The starting design is a 94-residue minibinder that lays its β-strands against the tRNA threonylcarbamoyladenosine biosynthesis protein TsaE from the Parcubacteria group. All structures and outcomes here are computed predictions, untested by experiment.

Target sequence: MEYLTNSAEGTKTAAKKIIIKLLKRPHQGALVLVLVGELGAGKTTFVQGLAKTLGVKEKILSPTFVIQKRFMIYDLRFKNKFKNLYHLDCYRIENAKNLAGLGLEEILKDKKNLVVIEWAERVANILPADTVWLNFQHKGGDKRKITI

Starting design: MKLSDVRRRLEEWLAENGATLEVIVENKGNSEEDGELYERSEFVATFRYYGPGKLPIDESGRELKKRLRATRATVFYLSEKNYLVRLVYNRRLN

Here is the predicted structure of the unmutated complex.
Amino acid sequence: MEYLTNSAEGTKTAAKKIIIKLLKRPHQGALVLVLVGELGAGKTTFVQGLAKTLGVKEKILSPTFVIQKRFMIYDLRFKNKFKNLYHLDCYRIENAKNLAGLGLEEILKDKKNLVVIEWAERVANILPADTVWLNFQHKGGDKRKITI
Amino acid sequence: MKLSDVRRRLEEWLAENGATLEVIVENKGNSEEDGELYERSEFVATFRYYGPGKLPIDESGRELKKRLRATRATVFYLSEKNYLVRLVYNRRLN
């Protein structure tokens, strides 16, 4: 499944469409999304659109030094199914000590969590089997492609 | 498919394409789609590319899918010369 977008607002709309579709799928633990793509391919904009759809009150920024952020979900359509949005950037995870400090395995087991992970290669071995992998590609100018 | 077989075949392809394997991890489990139960083996690897320009990821994914006989193969850009490949093997259990 592919989403072609021409603007930041288009990418945010794609995030809304994608999460509405994914809510219909059964999942055993957290609903886990892995975002893969180069810098500037639309990953942060996607998370902003997702957070807006979920009724998250905080502003979503690219993480610089913070590996994990937790946000409450307030949108009436989603709050009965999900309580928390977790946004993880695993770029700086270098060893098992960093990973152990995150409590990630417990976060992943909780059906009330929606988890978005960037740079997931170092944690791939603990991800649920029903993890959704999203590919973000530059397509020139303001054009982006999101593939599921 | 066994990790050792996937690693060996992936390393052969990487060598042919001017790249070297950095990390490979295996994630095994069962999954359910449309009421069917599958044995799922997933391999996630990172590699560094030393050739000119960028690795053509769409073509590389198609080549790896065929070569490694994967159910799915996807190559992703991580940064300028660093890539991730995801290989999925599904076998229906019923």
């Amino acid at each position: 499944m592919e989403y072609l977008t021409n603007s930041a607002e288009g990418t945010k709309t794609a995030a809304k469409k994608i999460i509405i579709k994914l809510l219909k799928r059964p999942h055993q633990g957290a609903l886990v999304l892995v975002l893969v793509g180069e810098l500037g391919a639309g990953k942060t904009t996607f998370v902003q659109g997702l957070a807006k759809t979920l009724g998250v009150k905080e502003k979503i920024l690219s993480p610089t030094f913070v590996i994990q952020k937790r946000f409450m979900i307030y949108d009436l359509r989603f709050k009965n199914k999900f309580k928390n949005l977790y946004h993880l950037d695993c770029y700086r995870i270098e060893n098992a000590k960093n990973l152990a400090g995150l409590g990630l395995e417990e976060i992943l087991k909780d059906k009330k969590n929606l988890v978005v992970i960037e740079w997931a290669e170092r944690v791939a071995n603990i991800l649920p089997a029903d993890t959704v992998w999203l590919n973000f590609q530059h397509k020139g100018g303001d054009k982006r492609k999101i593939t599921i | 498919m066994k990790l050792s077989d996937v690693r060996r075949r992936l390393e052969e392809w990487l060598a042919e394409n001017g790249a070297t394997l950095e990390v490979i991890v295996e994630n095994k489990g069962n999954s359910e789609e449309d009421g069917e139960l599958y044995e799922r083996s997933e391999f996630v690897a990172t590699f560094r590319y030393y050739g000119p320009g960028k690795l053509p990821i769409d073509e590389s994914g198609r080549e790896l899918k065929k070569r490694l006989r994967a159910t799915r193969a996807t190559v992703f850009y991580l940064s300028e010369k660093n890539y991730l490949v995801r290989l999925v093997y599904n076998r229906r259990l019923n």

On the binder's first strand, Asn27 hydrogen-bonds to the backbone of target Ala124 and Leu127 and rests against Asn125. On the second, Arg40 meets target Ala129, Val44 meets Glu121, Ala124 and Trp133, and Thr46 meets Glu121. The third strand sets Phe76 against target Val36 and Asn135, Tyr77 against Glu38, and Leu78 against Trp119, while the fourth brings Leu84 to Glu121 and Arg86 to Trp133. From a binder loop, Lys54 forms a salt bridge with target Glu38. This design is the first template, the running best from which each candidate is made and against which it is judged.

The first candidate changes valine 44 to leucine, and binding to the target probably deteriorates. Val44 fits against target Glu121, Ala124 and Trp133, whereas the leucine variant cannot be placed with confidence. Leucine is longer and less suited to a strand, so it may crowd this spot. Valine stays.

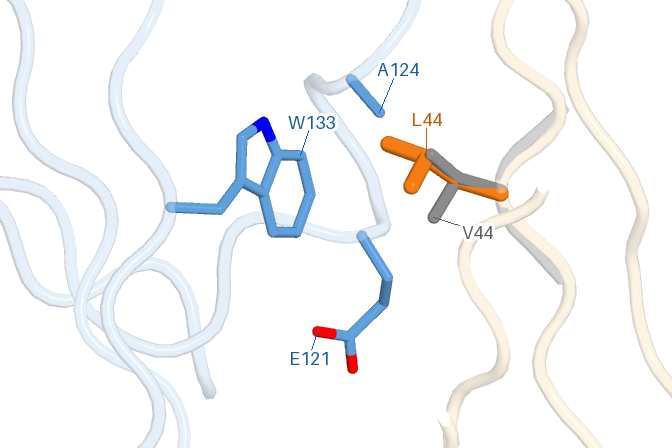
Valine 44 to leucine, overlaid on the template's pose, with the old side chain gray, the new one orange, and target Glu121, Ala124 and Trp133 blue. These views use one predicted model apiece and draw its polar contacts as dashes; only those that persist from model to model count as bonds in the text.

Computed scoring of serine 79 to arginine places it below the template. Ser79, on the third strand, has no stable contact with the target, yet with arginine the binding mode becomes uncertain. A long, charged side chain may be hard to accommodate beside the binder's contacting stretch from Phe76 to Leu78. The mutation is dropped.

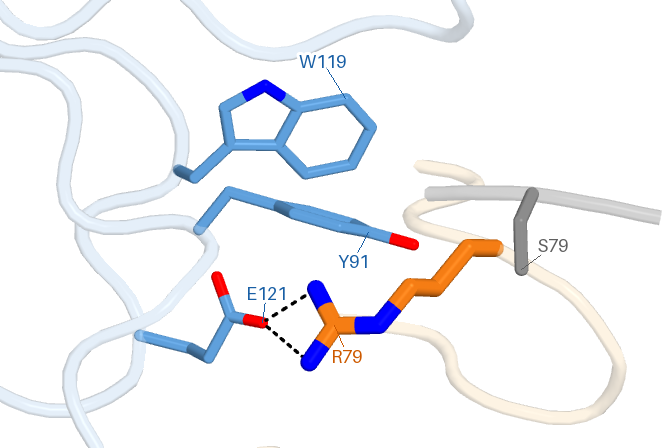
Serine 79 to arginine, with target Tyr91, Trp119 and Glu121.

As a result of changing lysine 54 to arginine, predicted affinity is neither gained nor lost. Either positive side chain reaches from the loop to pair with target Glu38. Elsewhere, binder Val25 picks up target Asn125 and binder Val44 lets go of Glu121. The template is unchanged.

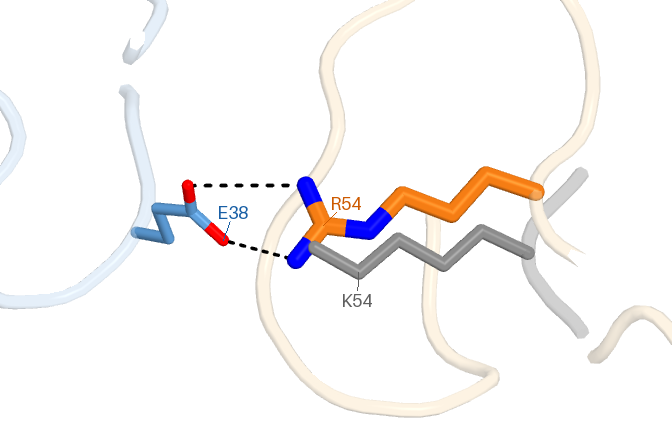
Lysine 54 to arginine, with target Glu38.

In the asparagine 94 to arginine variant, the binder's modelled hold on the target is weaker. Asn94 ends the chain in a loop and makes no lasting target contact, and the variant has no reliable bound arrangement. The contacts do not explain the loss, and asparagine is retained.

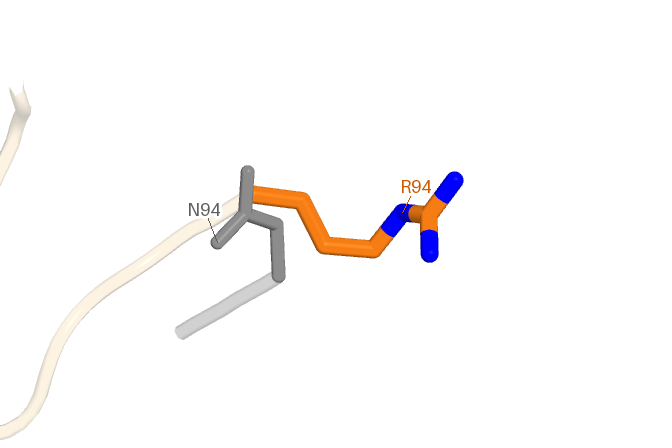
Asparagine 94 to arginine, overlaid on the template's pose, with no target residue near enough to draw.

For the asparagine 27 to lysine variant, binding probably deteriorates. Asn27 hydrogen-bonds to the target backbone at Ala124 and Leu127, where a helix gives way to a loop, and with lysine no convincing complex emerges. A short amide can both donate and accept hydrogen bonds, and the longer lysine side chain, only a donor, probably cannot match that fit. Asn27 stays.

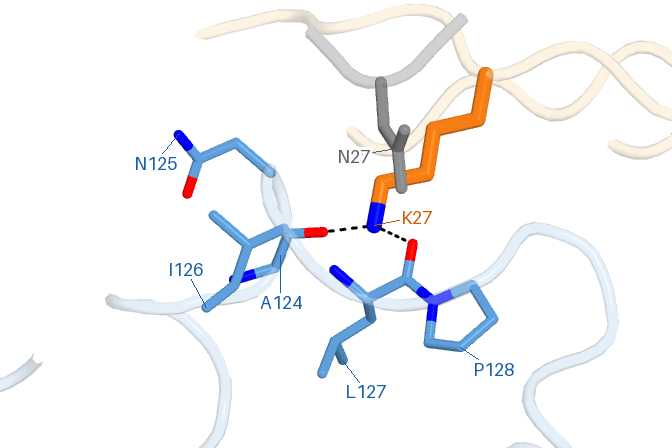
Asparagine 27 to lysine, with the target stretch from Ala124 to Pro128.

Scoring of serine 31 to valine places it far above the template in predicted binding. Ser31, on the first strand, has no steady partner, whereas valine lies against the target loop at Ala129 and Asp130. Binder Glu32 also gains contact with target Pro26, while binder Val44 loses Glu121. Valine adds nonpolar surface and favors strand geometry, and both may help. This candidate becomes the template.

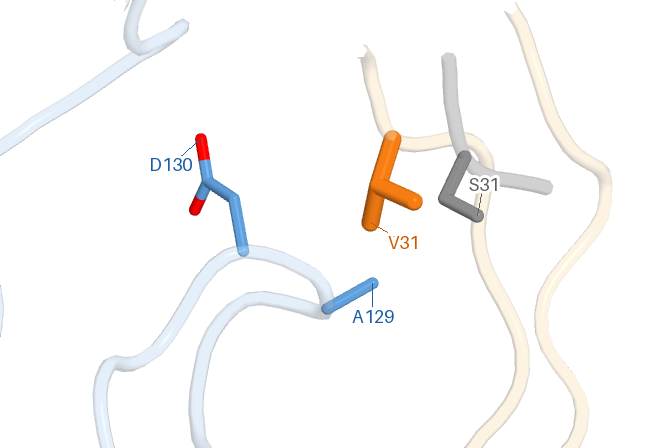
Serine 31 to valine, with target Ala129 and Asp130.

As a result of changing glycine 29 to leucine, much predicted affinity is lost. Gly29, on the same strand, only grazes target Ala129, and the leucine variant finds no dependable position on the target. The absence of a side chain may be what lets strand and target loop approach each other. Glycine is kept.

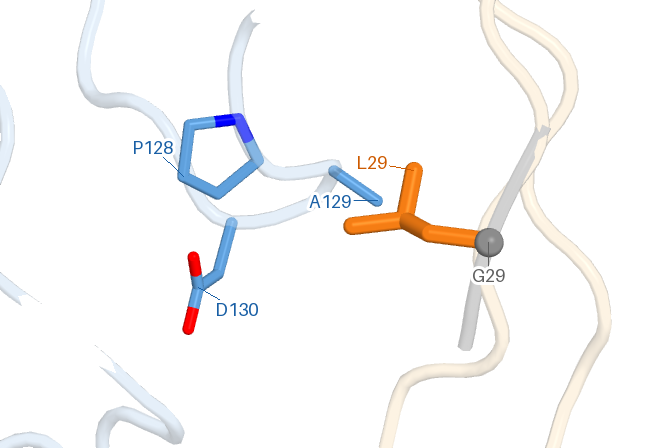
Glycine 29 to leucine, overlaid on the template's pose, with target Pro128, Ala129 and Asp130.

With asparagine 30 to leucine, the binder's hold is expected to be weaker. Asn30 brushes target Gln28 and Ala129 from the first strand, and leucine keeps only the faint contact with Ala129. The mutation appears to give up a polar group without gaining any packing, and it is set aside.

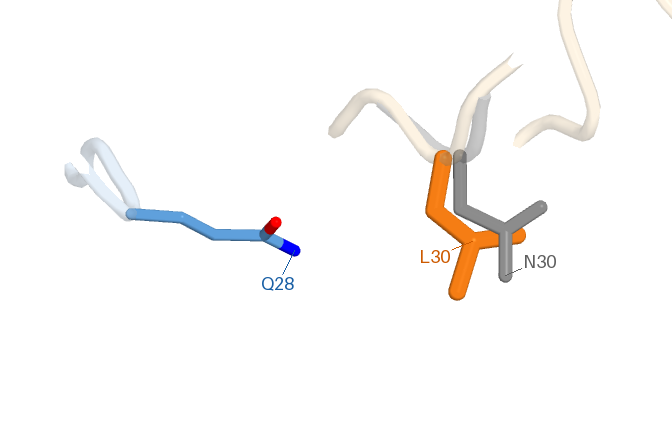
Asparagine 30 to leucine, with target Gln28.

For lysine 54 to arginine, now made on the template carrying Val31, binding probably improves. The salt bridge with target Glu38 is present before and after, so the contacts do not show why the result differs from the earlier tie. The value of this mutation may depend on the rest of the design. Arg54 is carried forward.

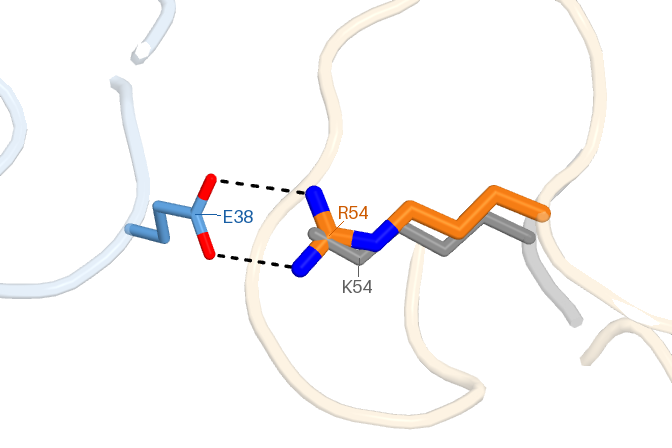
Lysine 54 to arginine, shown beside target Glu38.

Computed scoring of tyrosine 50 to histidine places it level with the template. Neither ring engages the target consistently from this binder loop, which may be why the exchange makes little difference. The template keeps tyrosine.

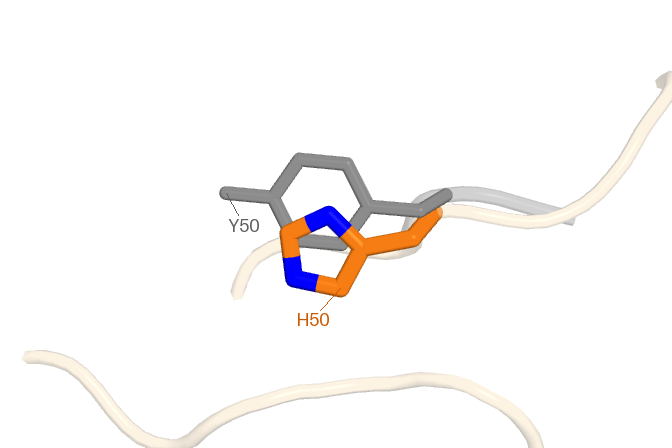
Tyrosine 50 to histidine, with no target residue within drawing range.

When the mutation is glutamate 42 to arginine, predicted affinity falls sharply. Glu42, on the second strand, only skims target Trp133, and with arginine the placement of the binder becomes doubtful. The larger side chain may crowd the interface, or its positive charge may sit poorly near the binder's own Arg40 and Arg86. The candidate is discarded.

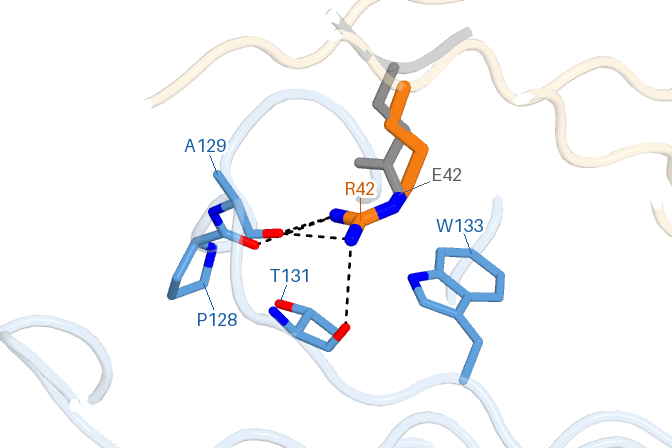
Glutamate 42 to arginine, with target Pro128, Ala129, Thr131 and Trp133.

In the valine 23 to lysine variant, the binder's modelled hold is stronger. This first-strand position has no persistent target contact with either side chain, so the contacts leave the gain unexplained. Lys23 joins Val31 and Arg54 in the template.

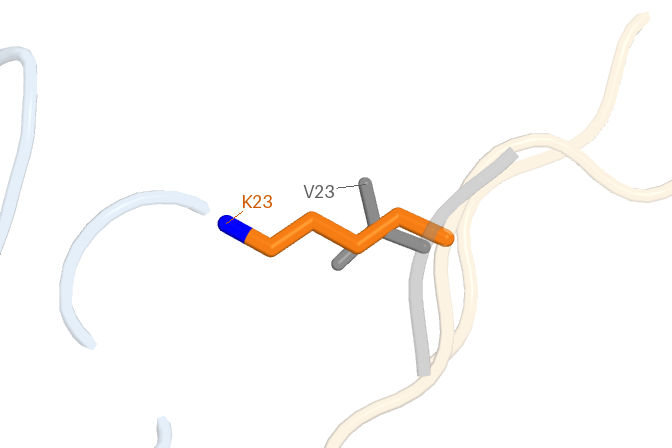
Valine 23 to lysine, with no target residue close enough to show.

For the arginine 40 to asparagine variant, binding probably deteriorates a great deal. In the current template, Arg40 reaches from the second strand to hydrogen-bond with the backbone of target Ala129. Asparagine hardly meets that residue and is presumably too short to make the bond. A new contact between binder Leu78 and target Glu121 does not make up the difference, and Arg40 stays.

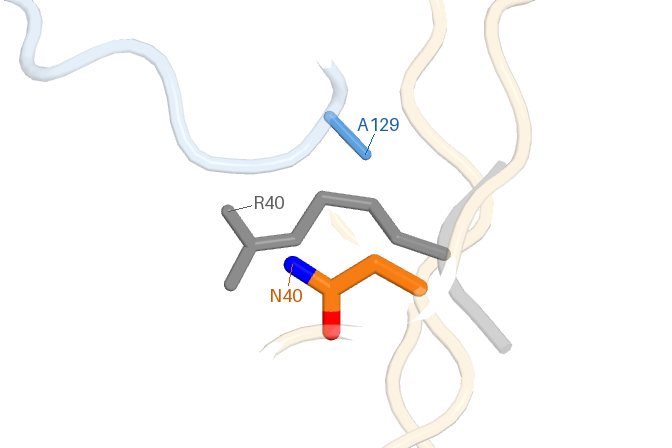
Arginine 40 to asparagine, with target Ala129.

Scoring of asparagine 30 to threonine puts its predicted binding on a par with the template. Asparagine lightly touches target Ala129, and threonine is similarly marginal against Gln28 and Ala129, while binder Val25 loses its contact with target Asn125. Taken with the leucine result, this suggests that a small polar residue suits the position. Asn30 remains.

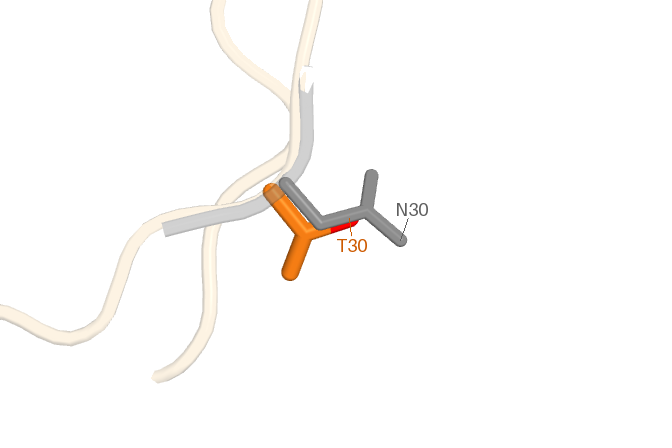
Asparagine 30 to threonine, with no target residue near enough to draw.

As a result of changing glutamate 42 to alanine, predicted affinity is gained. The glancing contact with target Trp133 disappears, and binder Asn27 goes from resting against target Asn125 to hydrogen-bonding with its backbone. Given how arginine fares here, a small, uncharged side chain may let the surrounding surfaces settle together. Ala42 enters the template.

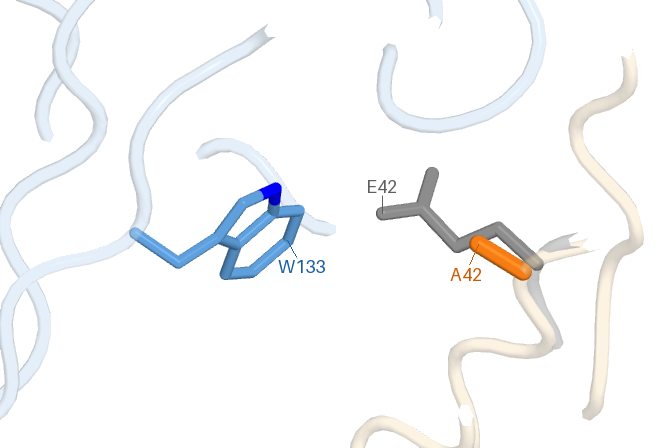
Glutamate 42 to alanine, with target Trp133.

In the valine 25 to leucine variant, the binder's computed hold is essentially unchanged. Val25, on the first strand, leans on target Asn125, and leucine keeps that contact while extending to Arg122. The wider reach brings no evident benefit, so valine is retained.

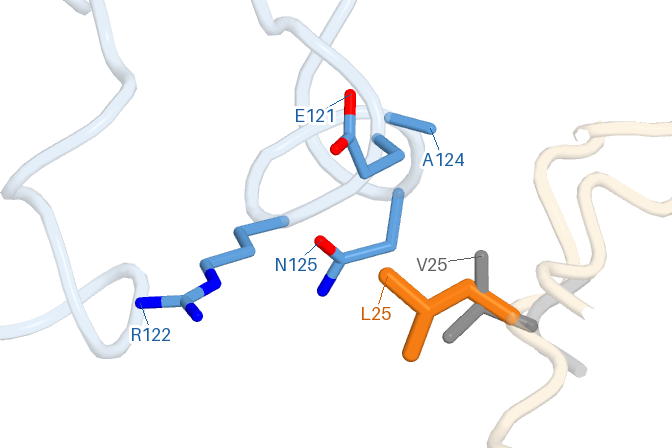
Valine 25 to leucine, with target Glu121, Arg122, Ala124 and Asn125.

For the arginine 40 to glutamine variant, binding probably worsens. The hydrogen bond to the backbone of target Ala129 gives way to a faint touch, and the salt bridge between binder Glu33 and target Arg25 is also lost. Glutamine is longer than asparagine, but neither amide seems able to stand in for arginine's far-reaching guanidinium group. The template keeps Arg40.

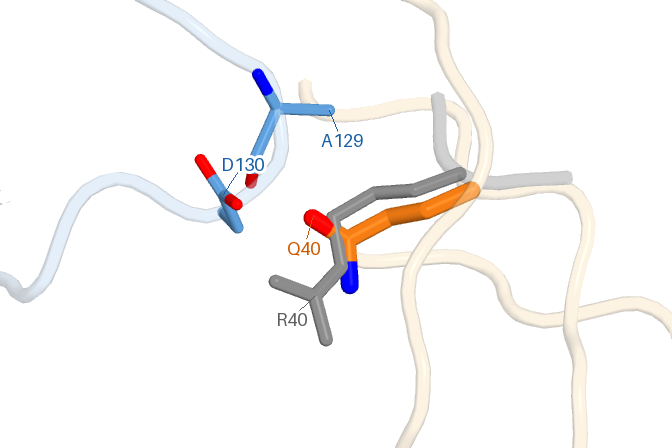
Arginine 40 to glutamine, with target Ala129 and Asp130.

Computed scoring of asparagine 27 to methionine places it below the template. Asn27 now hydrogen-bonds to the backbone of target Ala124, Asn125 and Leu127. Methionine merely lies against Ala124 and Asn125, and binder Val25 gains a contact with Ala124. Nonpolar packing apparently cannot replace bonds to these backbone groups, and the mutation is not kept.

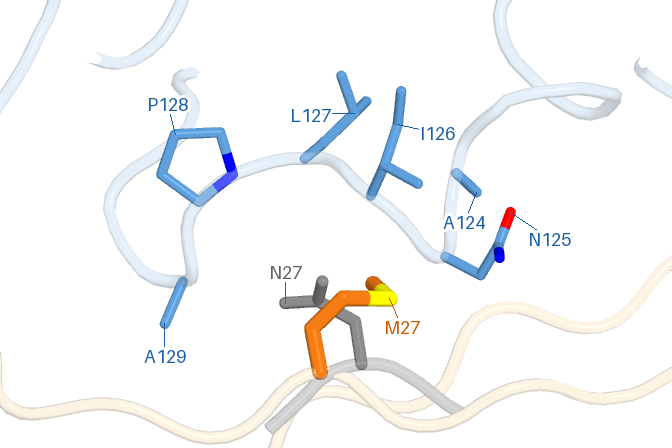
Asparagine 27 to methionine, with the target stretch from Ala124 to Ala129.

The best design overall carries valine 23 to lysine, serine 31 to valine, glutamate 42 to alanine and lysine 54 to arginine. It ranks far above the starting design in predicted binding, and its interface is modelled with confidence.

Final design: MKLSDVRRRLEEWLAENGATLEKIVENKGNVEEDGELYERSAFVATFRYYGPGRLPIDESGRELKKRLRATRATVFYLSEKNYLVRLVYNRRLN

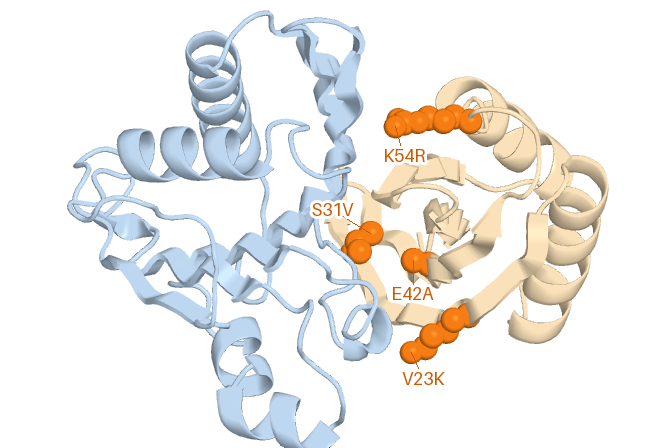
The whole final complex, with the target pale blue, the binder pale orange, and side chains that differ from the start as orange spheres.

Against this target, the predictions favor a binder that hydrogen-bonds to the backbone between target Ala124 and Ala129. That calls for asparagine's compact amide at binder position 27 and arginine's long reach at 40. They also favor valine at 31, a small nonpolar side chain against target Ala129 and Asp130, and a positive residue at 54 facing target Glu38, where arginine matches or beats lysine. Lysine is preferred to valine at 23, for no reason visible in the contacts.

The modelled interface also rests on binder Val44, Phe76, Leu84 and Arg86 gathered around target Trp133, with binder Thr46 against target Glu121 and binder Tyr77 against target Glu38. Binder Glu33 pairs with target Arg25, binder Asp58 bonds to target Gln137 and Lys145, and binder Val75 makes a backbone hydrogen bond to target Asn135. Of these binder positions only 44 is varied, so the needs of the others are inferred from the structure alone.

The predictions disfavor added bulk in and beside this interface, preferring glycine to leucine at binder position 29, alanine to either charged residue at 42, valine to leucine at 44, serine to arginine at 79, and a small polar residue to leucine at 30. They also weigh against giving up the hydrogen bonds from positions 27 and 40 to the target backbone, whether for nonpolar packing or for a shorter side chain.